User: The target is the bacterial arsenate reductase ArsC: MARRRVLFVCVENSNRSQMAEAFARLHGGDAVEALSAGSRPSGRINPKAVRFMAERGIDLSTHASKSLDEVTGEFDAVITMGCGDDCPWVPARRREDWALPDPRDMDDDGYRAVRDGIEARVKALLASL

The starting minibinder has 76 residues: QPNASYTLEEVDFLNKALDIIQNNSPGEAERRLRALMAEFRALSPAQQARIRRYARRQMREPSYPERVFMELIEAQ

A model of the two together, with the target as the first chain:
């Protein structure tokens, strides 16, 4: 059975797209190949993302921030998360832009709201594939 | 172990270190990272251990200032 390939993209690949990838793996299991990348990767996972995803039992400190150049092949869905013109075109059957705010400078409640909003959107996306 | 729950103080410390590394020349970063170690020493041994773990996992091919940071926190 063919797995659905989903790509999440933001600028740095250090928080929003990493959280989306992790939730897609969690909720999609073996049905989904979830990846993430950045148009200008920072090379590090944001310590806030590590903290708040640990509340959900997910250890993001084992993840890597990586470039779009390292991602190959076609995707069933490509989801951009605030990278605008910095996101080169990637072959996909479906594209969405989740214009989510960058939670980097939000307080704890704001960060959790963005995290939980990403999870809800990932679950809806996976149900529509 | 999956207990990777970082406290606010650990997140603040790590964000300061990353900002210093990313936004300064290598020599200036080294100076500021050395000064930052007073804050590291004030953290508990458990907090220090988690910060070392983050660095080891995230700075696997470290730049010069990242290597300085890693050496400094290991020497405490």
């Amino acid at each position: 059975m063919a797995r659905r390939r989903v790509l999440f993209v933001c600028v740095e690949n250090s928080n929003r797209s990493q959280m989306a990838e992790a939730f897609a793996r969690l909720h999609g299991g073996d049905a989904v190949e979830a990846l993430s990348a950045g148009s200008r990767p920072s090379g590090r996972i944001n310590p806030k993302a590590v903290r708040f995803m640990a509340e959900r039992g997910i250890d993001l400190s084992t993840h890597a921030s990586k470039s779009l150049d390292e991602v190959t092949g076609e995707f069933d869905a490509v989801i951009t998360m605030g990278c605008g013109d910095d996101c080169p075109w990637v072959p996909a059957r479906r594209r969405e832009d989740w214009a989510l705010p960058d939670p980097r400078d939000m307080d704890d409640d704001g960060y959790r709201a963005v995290r939980d909003g990403i999870e809800a959107r990932v679950k809806a996306l996976l149900a529509s594939l | 172990q999956p207990n990777a729950s970082y406290t606010l103080e650990e997140v603040d410390f790590l964000n300061k270190a990353l900002d210093i590394i990313q936004n300064n020349s290598p020599g200036e970063a080294e100076r500021r990272l050395r000064a930052l170690m007073a804050e590291f020493r004030a953290l508990s041994p458990a907090q220090q251990a988690r910060i070392r773990r983050y660095a080891r996992r995230q700075m696997r091919e470290p730049s010069y200032p990242e290597r300085v940071f890693m050496e400094l926190i290991e020497a405490q």

Where do they meet?

Model: The site is a patch of ArsC loops and helices around Arg44 to His63. The binder's first helix rests on target Pro47, its third meets exposed backbone, and its fourth reaches target Arg44. All structures and binding effects here are computed, and none has been tested experimentally.

User: What does N15Q do to the binder?

Model: The predicted effect is negative. Binder Asn15, in the first helix, only grazes target Asn46 and Pro47. The variant has no reliable pose, so the cause is unclear.

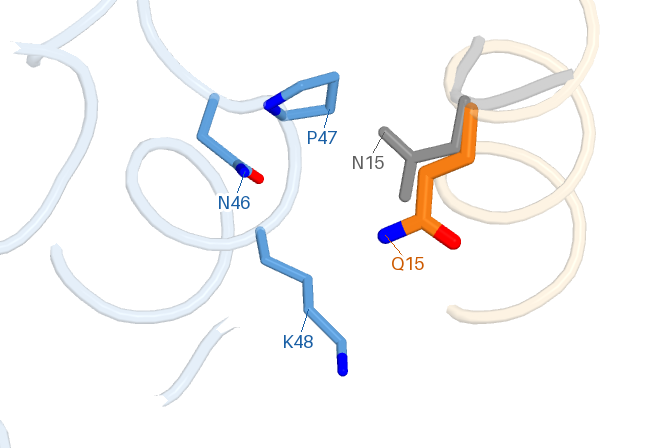
N15Q overlaid on the earlier pose, with the old side chain gray, the new one orange, and target Asn46, Pro47 and Lys48 blue. Each close-up shows one of several predicted models, with close polar atoms joined by dashes; the text goes by what most predictions agree on, which may be fewer bonds.

User: And R53Y?

Model: It is predicted to bind better and becomes the working design. Arg53, in the binder's third helix, has no steady partner, whereas tyrosine lies against target Asp59 and hydrogen-bonds to it. Binder Tyr54 also gains target Val50. These gains apparently outweigh binder Arg57 losing its salt bridge to Asp59 and hydrogen bond to target Ser61.

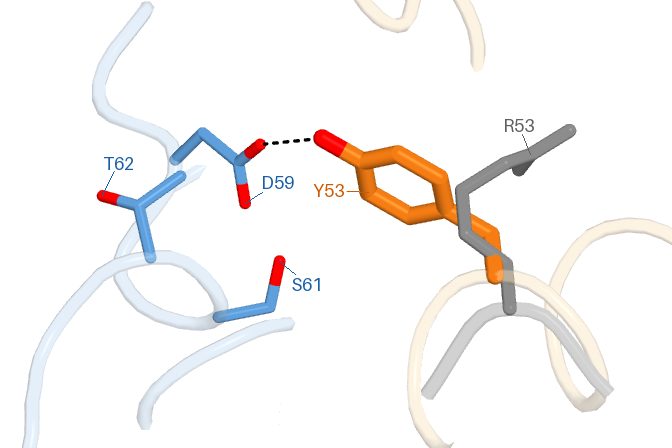
R53Y beside target Asp59, Ser61 and Thr62.

User: What about Q58S?

Model: The predicted effect is strongly negative. From the third helix, binder Gln58 hydrogen-bonds to the backbone of target Ile45, Ser61 and His63. Serine is probably too short to bridge them, and the variant cannot be placed confidently.

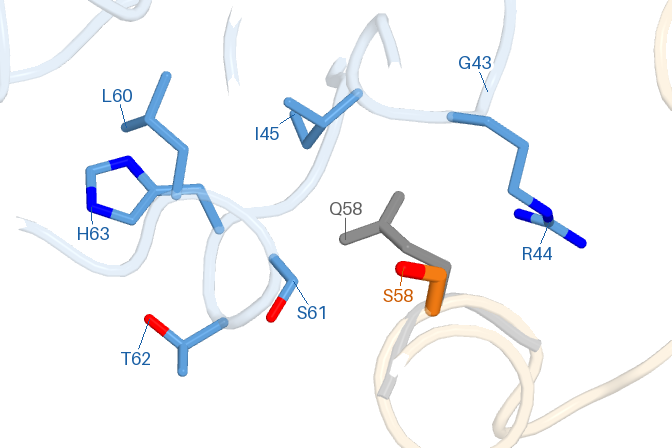
Q58S overlaid on the earlier pose near target Ile45, Ser61 and His63.

User: How do Q22D and R57N fare together?

Model: The pair is predicted to bind far better, and both join the working design. In the binder's first helix, Gln22 only brushes target Ser42, while Asp22 forms a salt bridge with target Arg44. Binder Asn57 keeps target Ser61 but loses Thr62, and binder Gln58 loses a backbone hydrogen bond to Arg44. The charge pair is a plausible cause, though neither change is isolated.

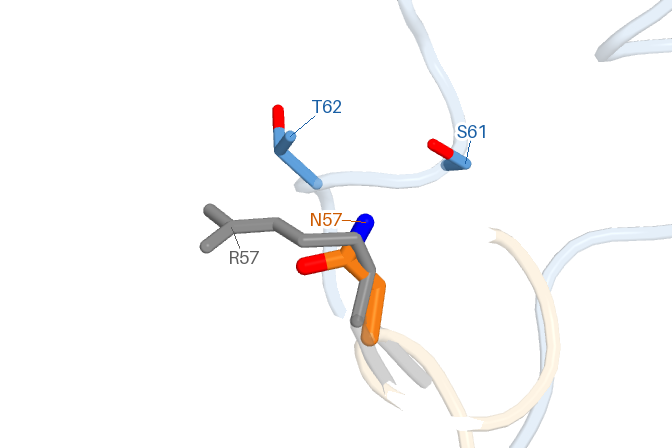
R57N beside target Ser61 and Thr62.

User: What happens with L14H and Y53L?

Model: Predicted binding is much worse. Binder His14 still touches target Pro47 but is more polar than leucine, and binder Val11 loses that proline. Binder Leu53 gives up the tyrosine's hydrogen bond and packing with target Asp59. Either change could be responsible.

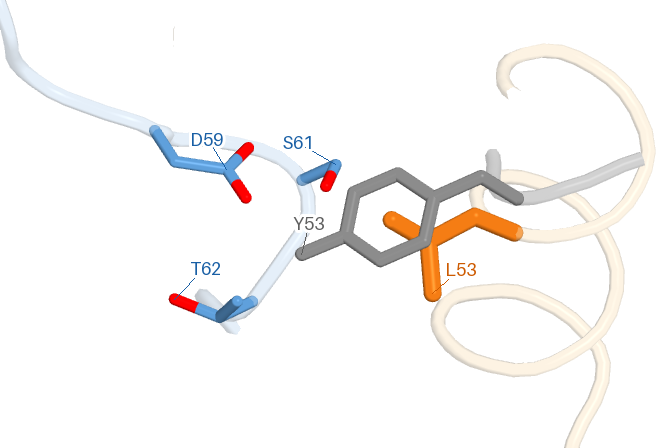
Y53L near target Asp59, Ser61 and Thr62.

User: And Q58Y alone?

Model: It has a large negative predicted effect. The tyrosine touches target Ile45, Val50, Leu60 and Ser61 and hydrogen-bonds to Asp59. However, glutamine's bonds to the target backbone at Ser61 and His63 vanish, as does binder Tyr53's bond to Asp59. Extra packing seems a poor substitute.

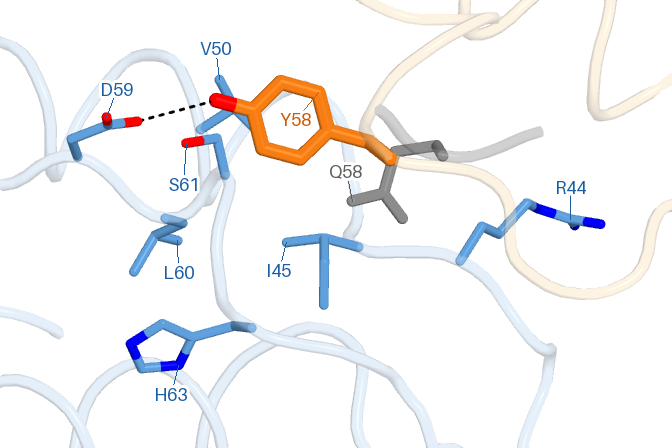
Q58Y among target Ile45, Val50, Asp59, Leu60 and Ser61.

User: What about Y54W, Q58F and M59E?

Model: This variant is predicted to bind far worse, with no dependable pose. Binder Tyr54 and Gln58 both hydrogen-bond to the backbone of target Ile45, while binder Met59 skims target Arg44. The new rings may disrupt those bonds, but the changes cannot be separated.

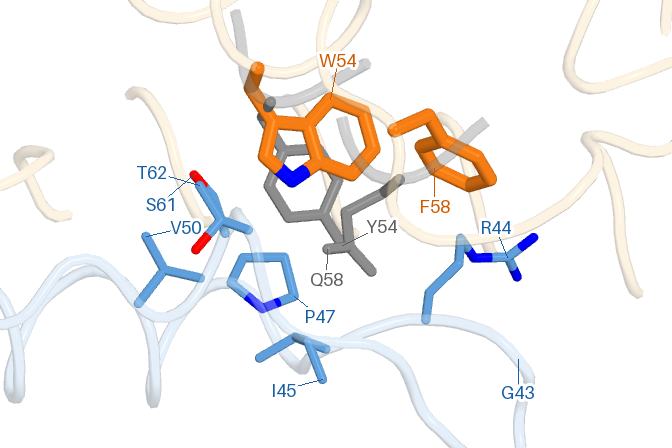
Q58F and Y54W overlaid on the earlier pose near target Ile45, Pro47, Val50 and Ser61.

User: How does a round with Y6Q and E66Y go?

Model: Its predicted effect is negative. Tyr6, in the binder's opening loop, rests on target Val50 and Arg51, whereas Gln6 finds no steady contact here. In the fourth helix, E66Y removes a salt bridge to target Arg44. A new one between binder Arg60 and target Glu70 apparently fails to compensate.

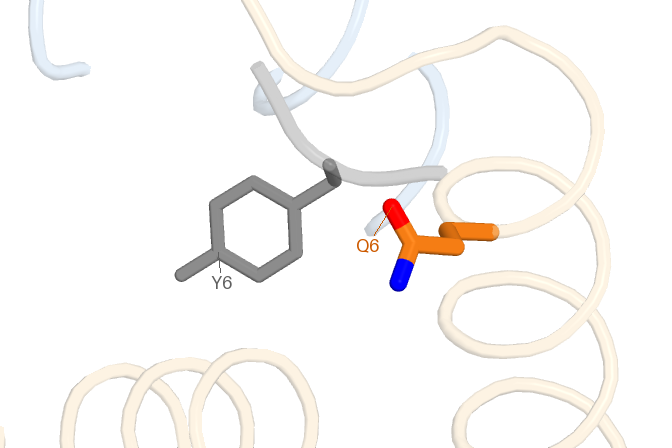
Y6Q, with the old binder overlaid on the new pose.

User: And S5L, Y6Q and L8E?

Model: The predicted effect is strongly positive, and all three enter the working design. Binder Ser5 hardly reaches target Ala54, but Leu5 nestles against target Pro47, Val50 and Arg51, plausibly taking over Tyr6's nonpolar role. Binder Gln6 keeps the backbone hydrogen bond to Arg51, and position 8 stays peripheral. Binder Gln1 also gains contacts with target Gly57 and Ile58. The credit belongs to the set.

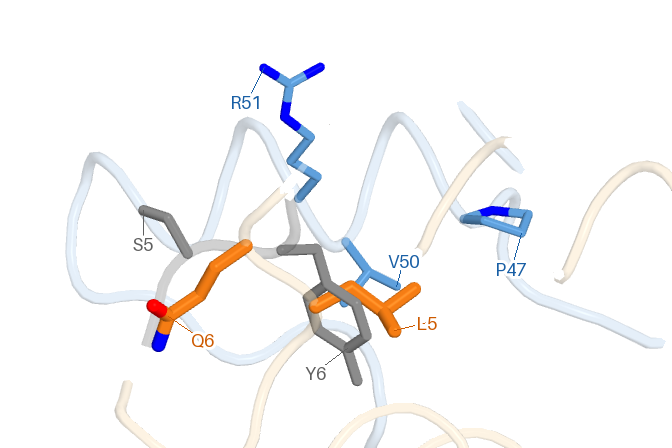
S5L and Y6Q near target Pro47, Val50 and Arg51, with the old binder overlaid on the new pose.

User: What do L5S and Q58K do?

Model: They make predicted binding far worse and leave the pose uncertain. Serine probably forfeits binder Leu5's packing, and lysine cannot both donate and accept hydrogen bonds as glutamine's amide does.

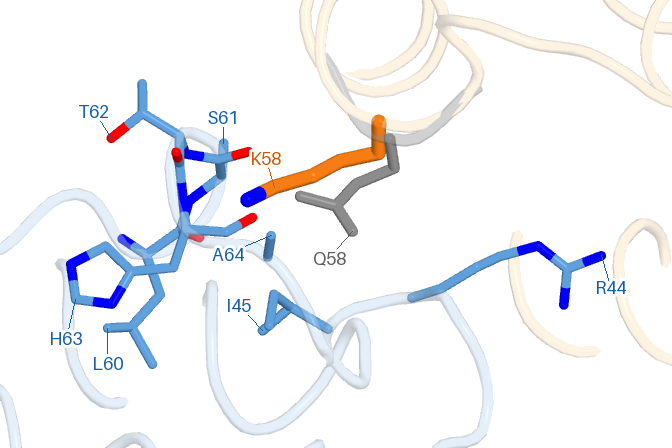
Q58K overlaid on the earlier pose near target Ile45, Ser61 and His63.

User: What about D22Y, Q58L and E66Y?

Model: The predicted effect is sharply negative, and no trustworthy pose emerges. The binder loses both acids that pair with target Arg44, plus the amide that holds the target backbone. Each loss may contribute.

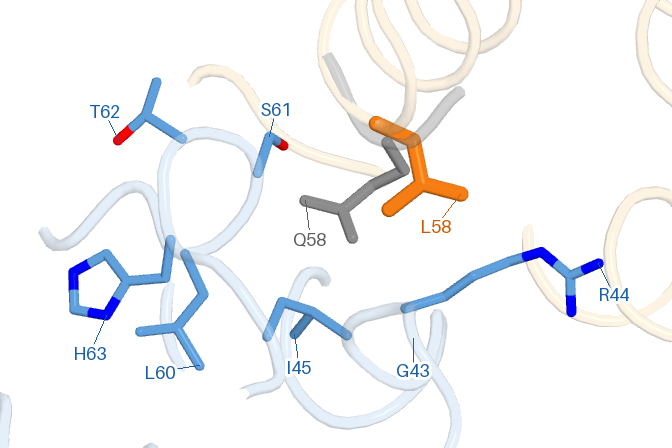
Q58L overlaid on the earlier pose near target Arg44, Ile45, Ser61 and His63.

User: And Q1I, L5M and L18Y?

Model: That combination is predicted to bind much worse. Binder Ile1 adds contact with target Ala54 but loses the hydrogen bond to the backbone of target Gly57. Binder Met5 loses target Arg51, and binder Tyr18 keeps target Arg44 but leaves Pro47. The leucines may simply fit this surface more closely.

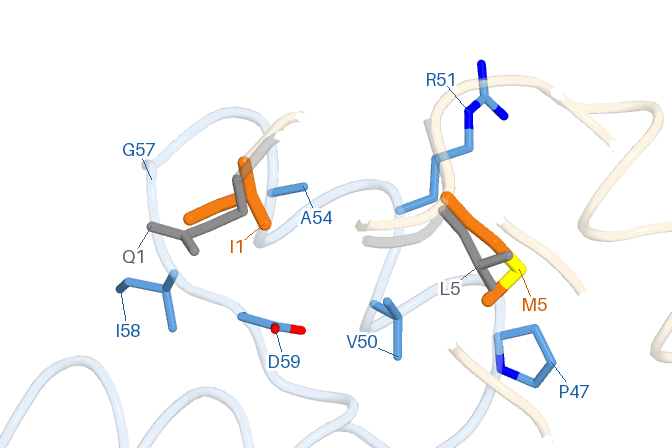
Q1I and L5M near target Pro47, Val50, Arg51, Ala54 and Gly57.

User: How about L14A, Y54F and Q58V?

Model: The predicted effect is large and negative, and the pose shifts. Binder Ala14 and Phe54 still touch target Pro47, but Phe54 lacks the hydroxyl that bonds to target Ile45, and binder Val58 merely rests on target Ser61. Losing the bonds to the target backbone is a likely cause.

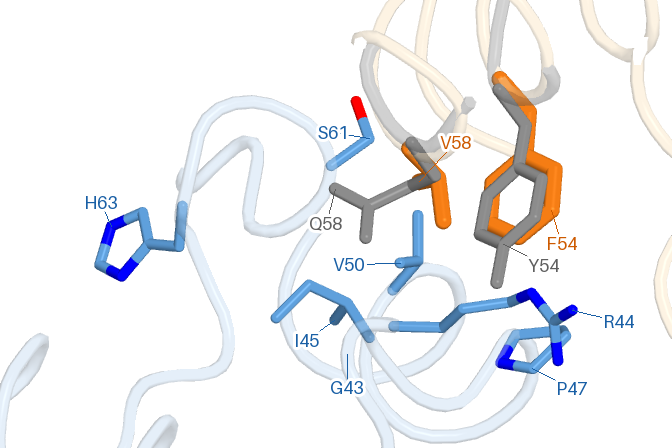
Q58V and Y54F near target Ile45, Pro47, Val50 and Ser61.

User: What comes of L5R, D22S and Y53F?

Model: Binding is predicted to be far worse. Binder Arg5 has no stable partner, and Ser22 loses the salt bridge to target Arg44. Binder Phe53 trades its bond with target Asp59 for contact with Thr62, and binder Gln1 releases target Gly57 and Ile58. No single loss can take the blame.

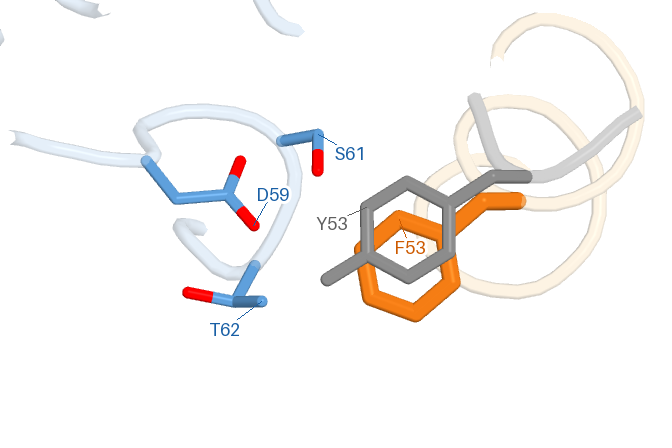
Y53F beside target Asp59, Ser61 and Thr62.

User: And L5F with N15E?

Model: The pair is predicted to bind worse. Binder Phe5 touches the same residues as leucine, yet binder Gln6 loses its bond to target Arg51 and binder Tyr53 leaves target Ser61, perhaps because the ring is bulkier. Binder Glu15 only grazes target Lys48.

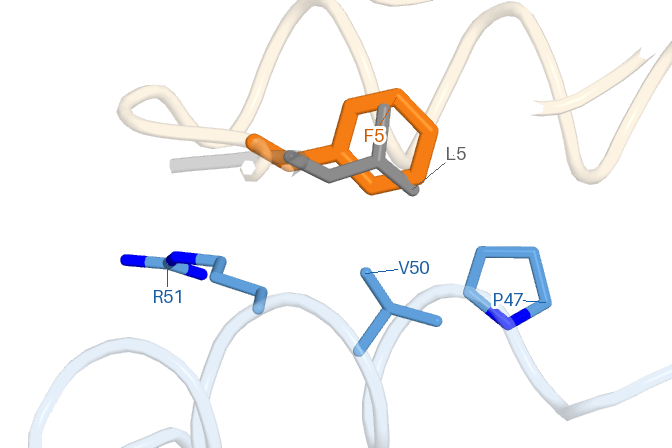
L5F against target Pro47, Val50 and Arg51.

User: What about T7N, E8M and L14F?

Model: Their predicted effect is negative. Binder position 7 stays marginal, Met8 gains packing against target Lys48 and Arg51, and binder Phe14 retains target Pro47. These contacts do not explain the decline.

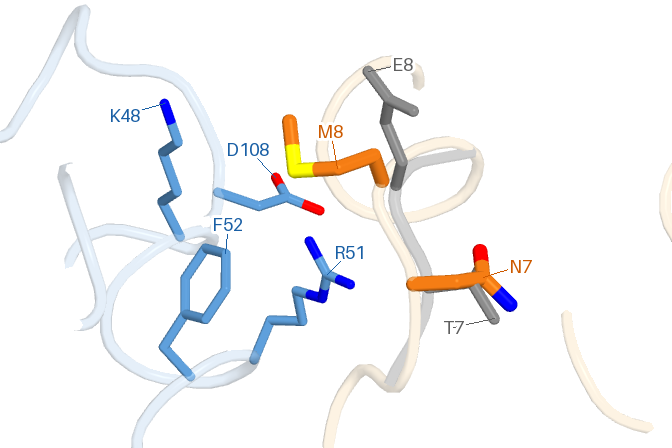
E8M and T7N near target Lys48 and Arg51.

User: Which design ranks highest overall?

Model: The one carrying S5L, Y6Q, L8E, Q22D, R53Y and R57N, which has a confidently modeled interface and is predicted to bind far better than the start. Its sequence is: QPNALQTEEEVDFLNKALDIIDNNSPGEAERRLRALMAEFRALSPAQQARIRYYARNQMREPSYPERVFMELIEAQ

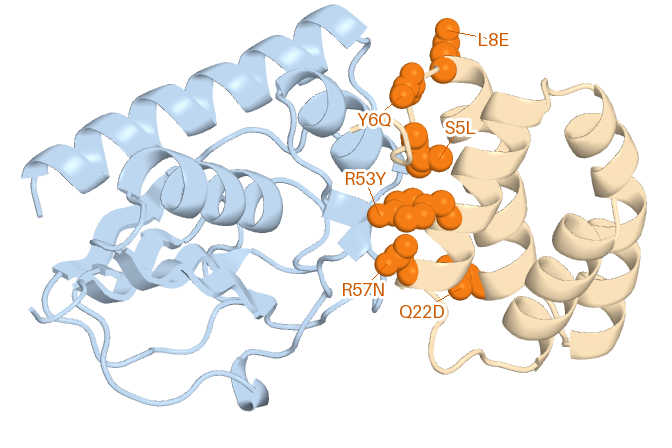
The final complex, with the target pale blue, the binder pale orange and side chains that differ from the start as orange spheres.

User: What does this target want from a binder?

Model: The predictions favor glutamine at binder position 58, bonding to the target backbone at Ile45, Ser61 and His63. Every variant replacing it is predicted to bind far worse. They also favor binder Tyr53, whose hydroxyl reaches target Asp59.

The other preferences rest on combined changes. They point to binder Tyr54 bonding to target Ile45, acids at binder positions 22 and 66 pairing with target Arg44, and binder Gln1 bonding to target Gly57. Aliphatic side chains at binder positions 5, 14 and 18, alongside the unchanged Val11, cover the patch around target Pro47.

The predictions argue against crowding that patch with larger rings, removing the acids beside Arg44, or trading hydrogen bonds to the target backbone for nonpolar bulk.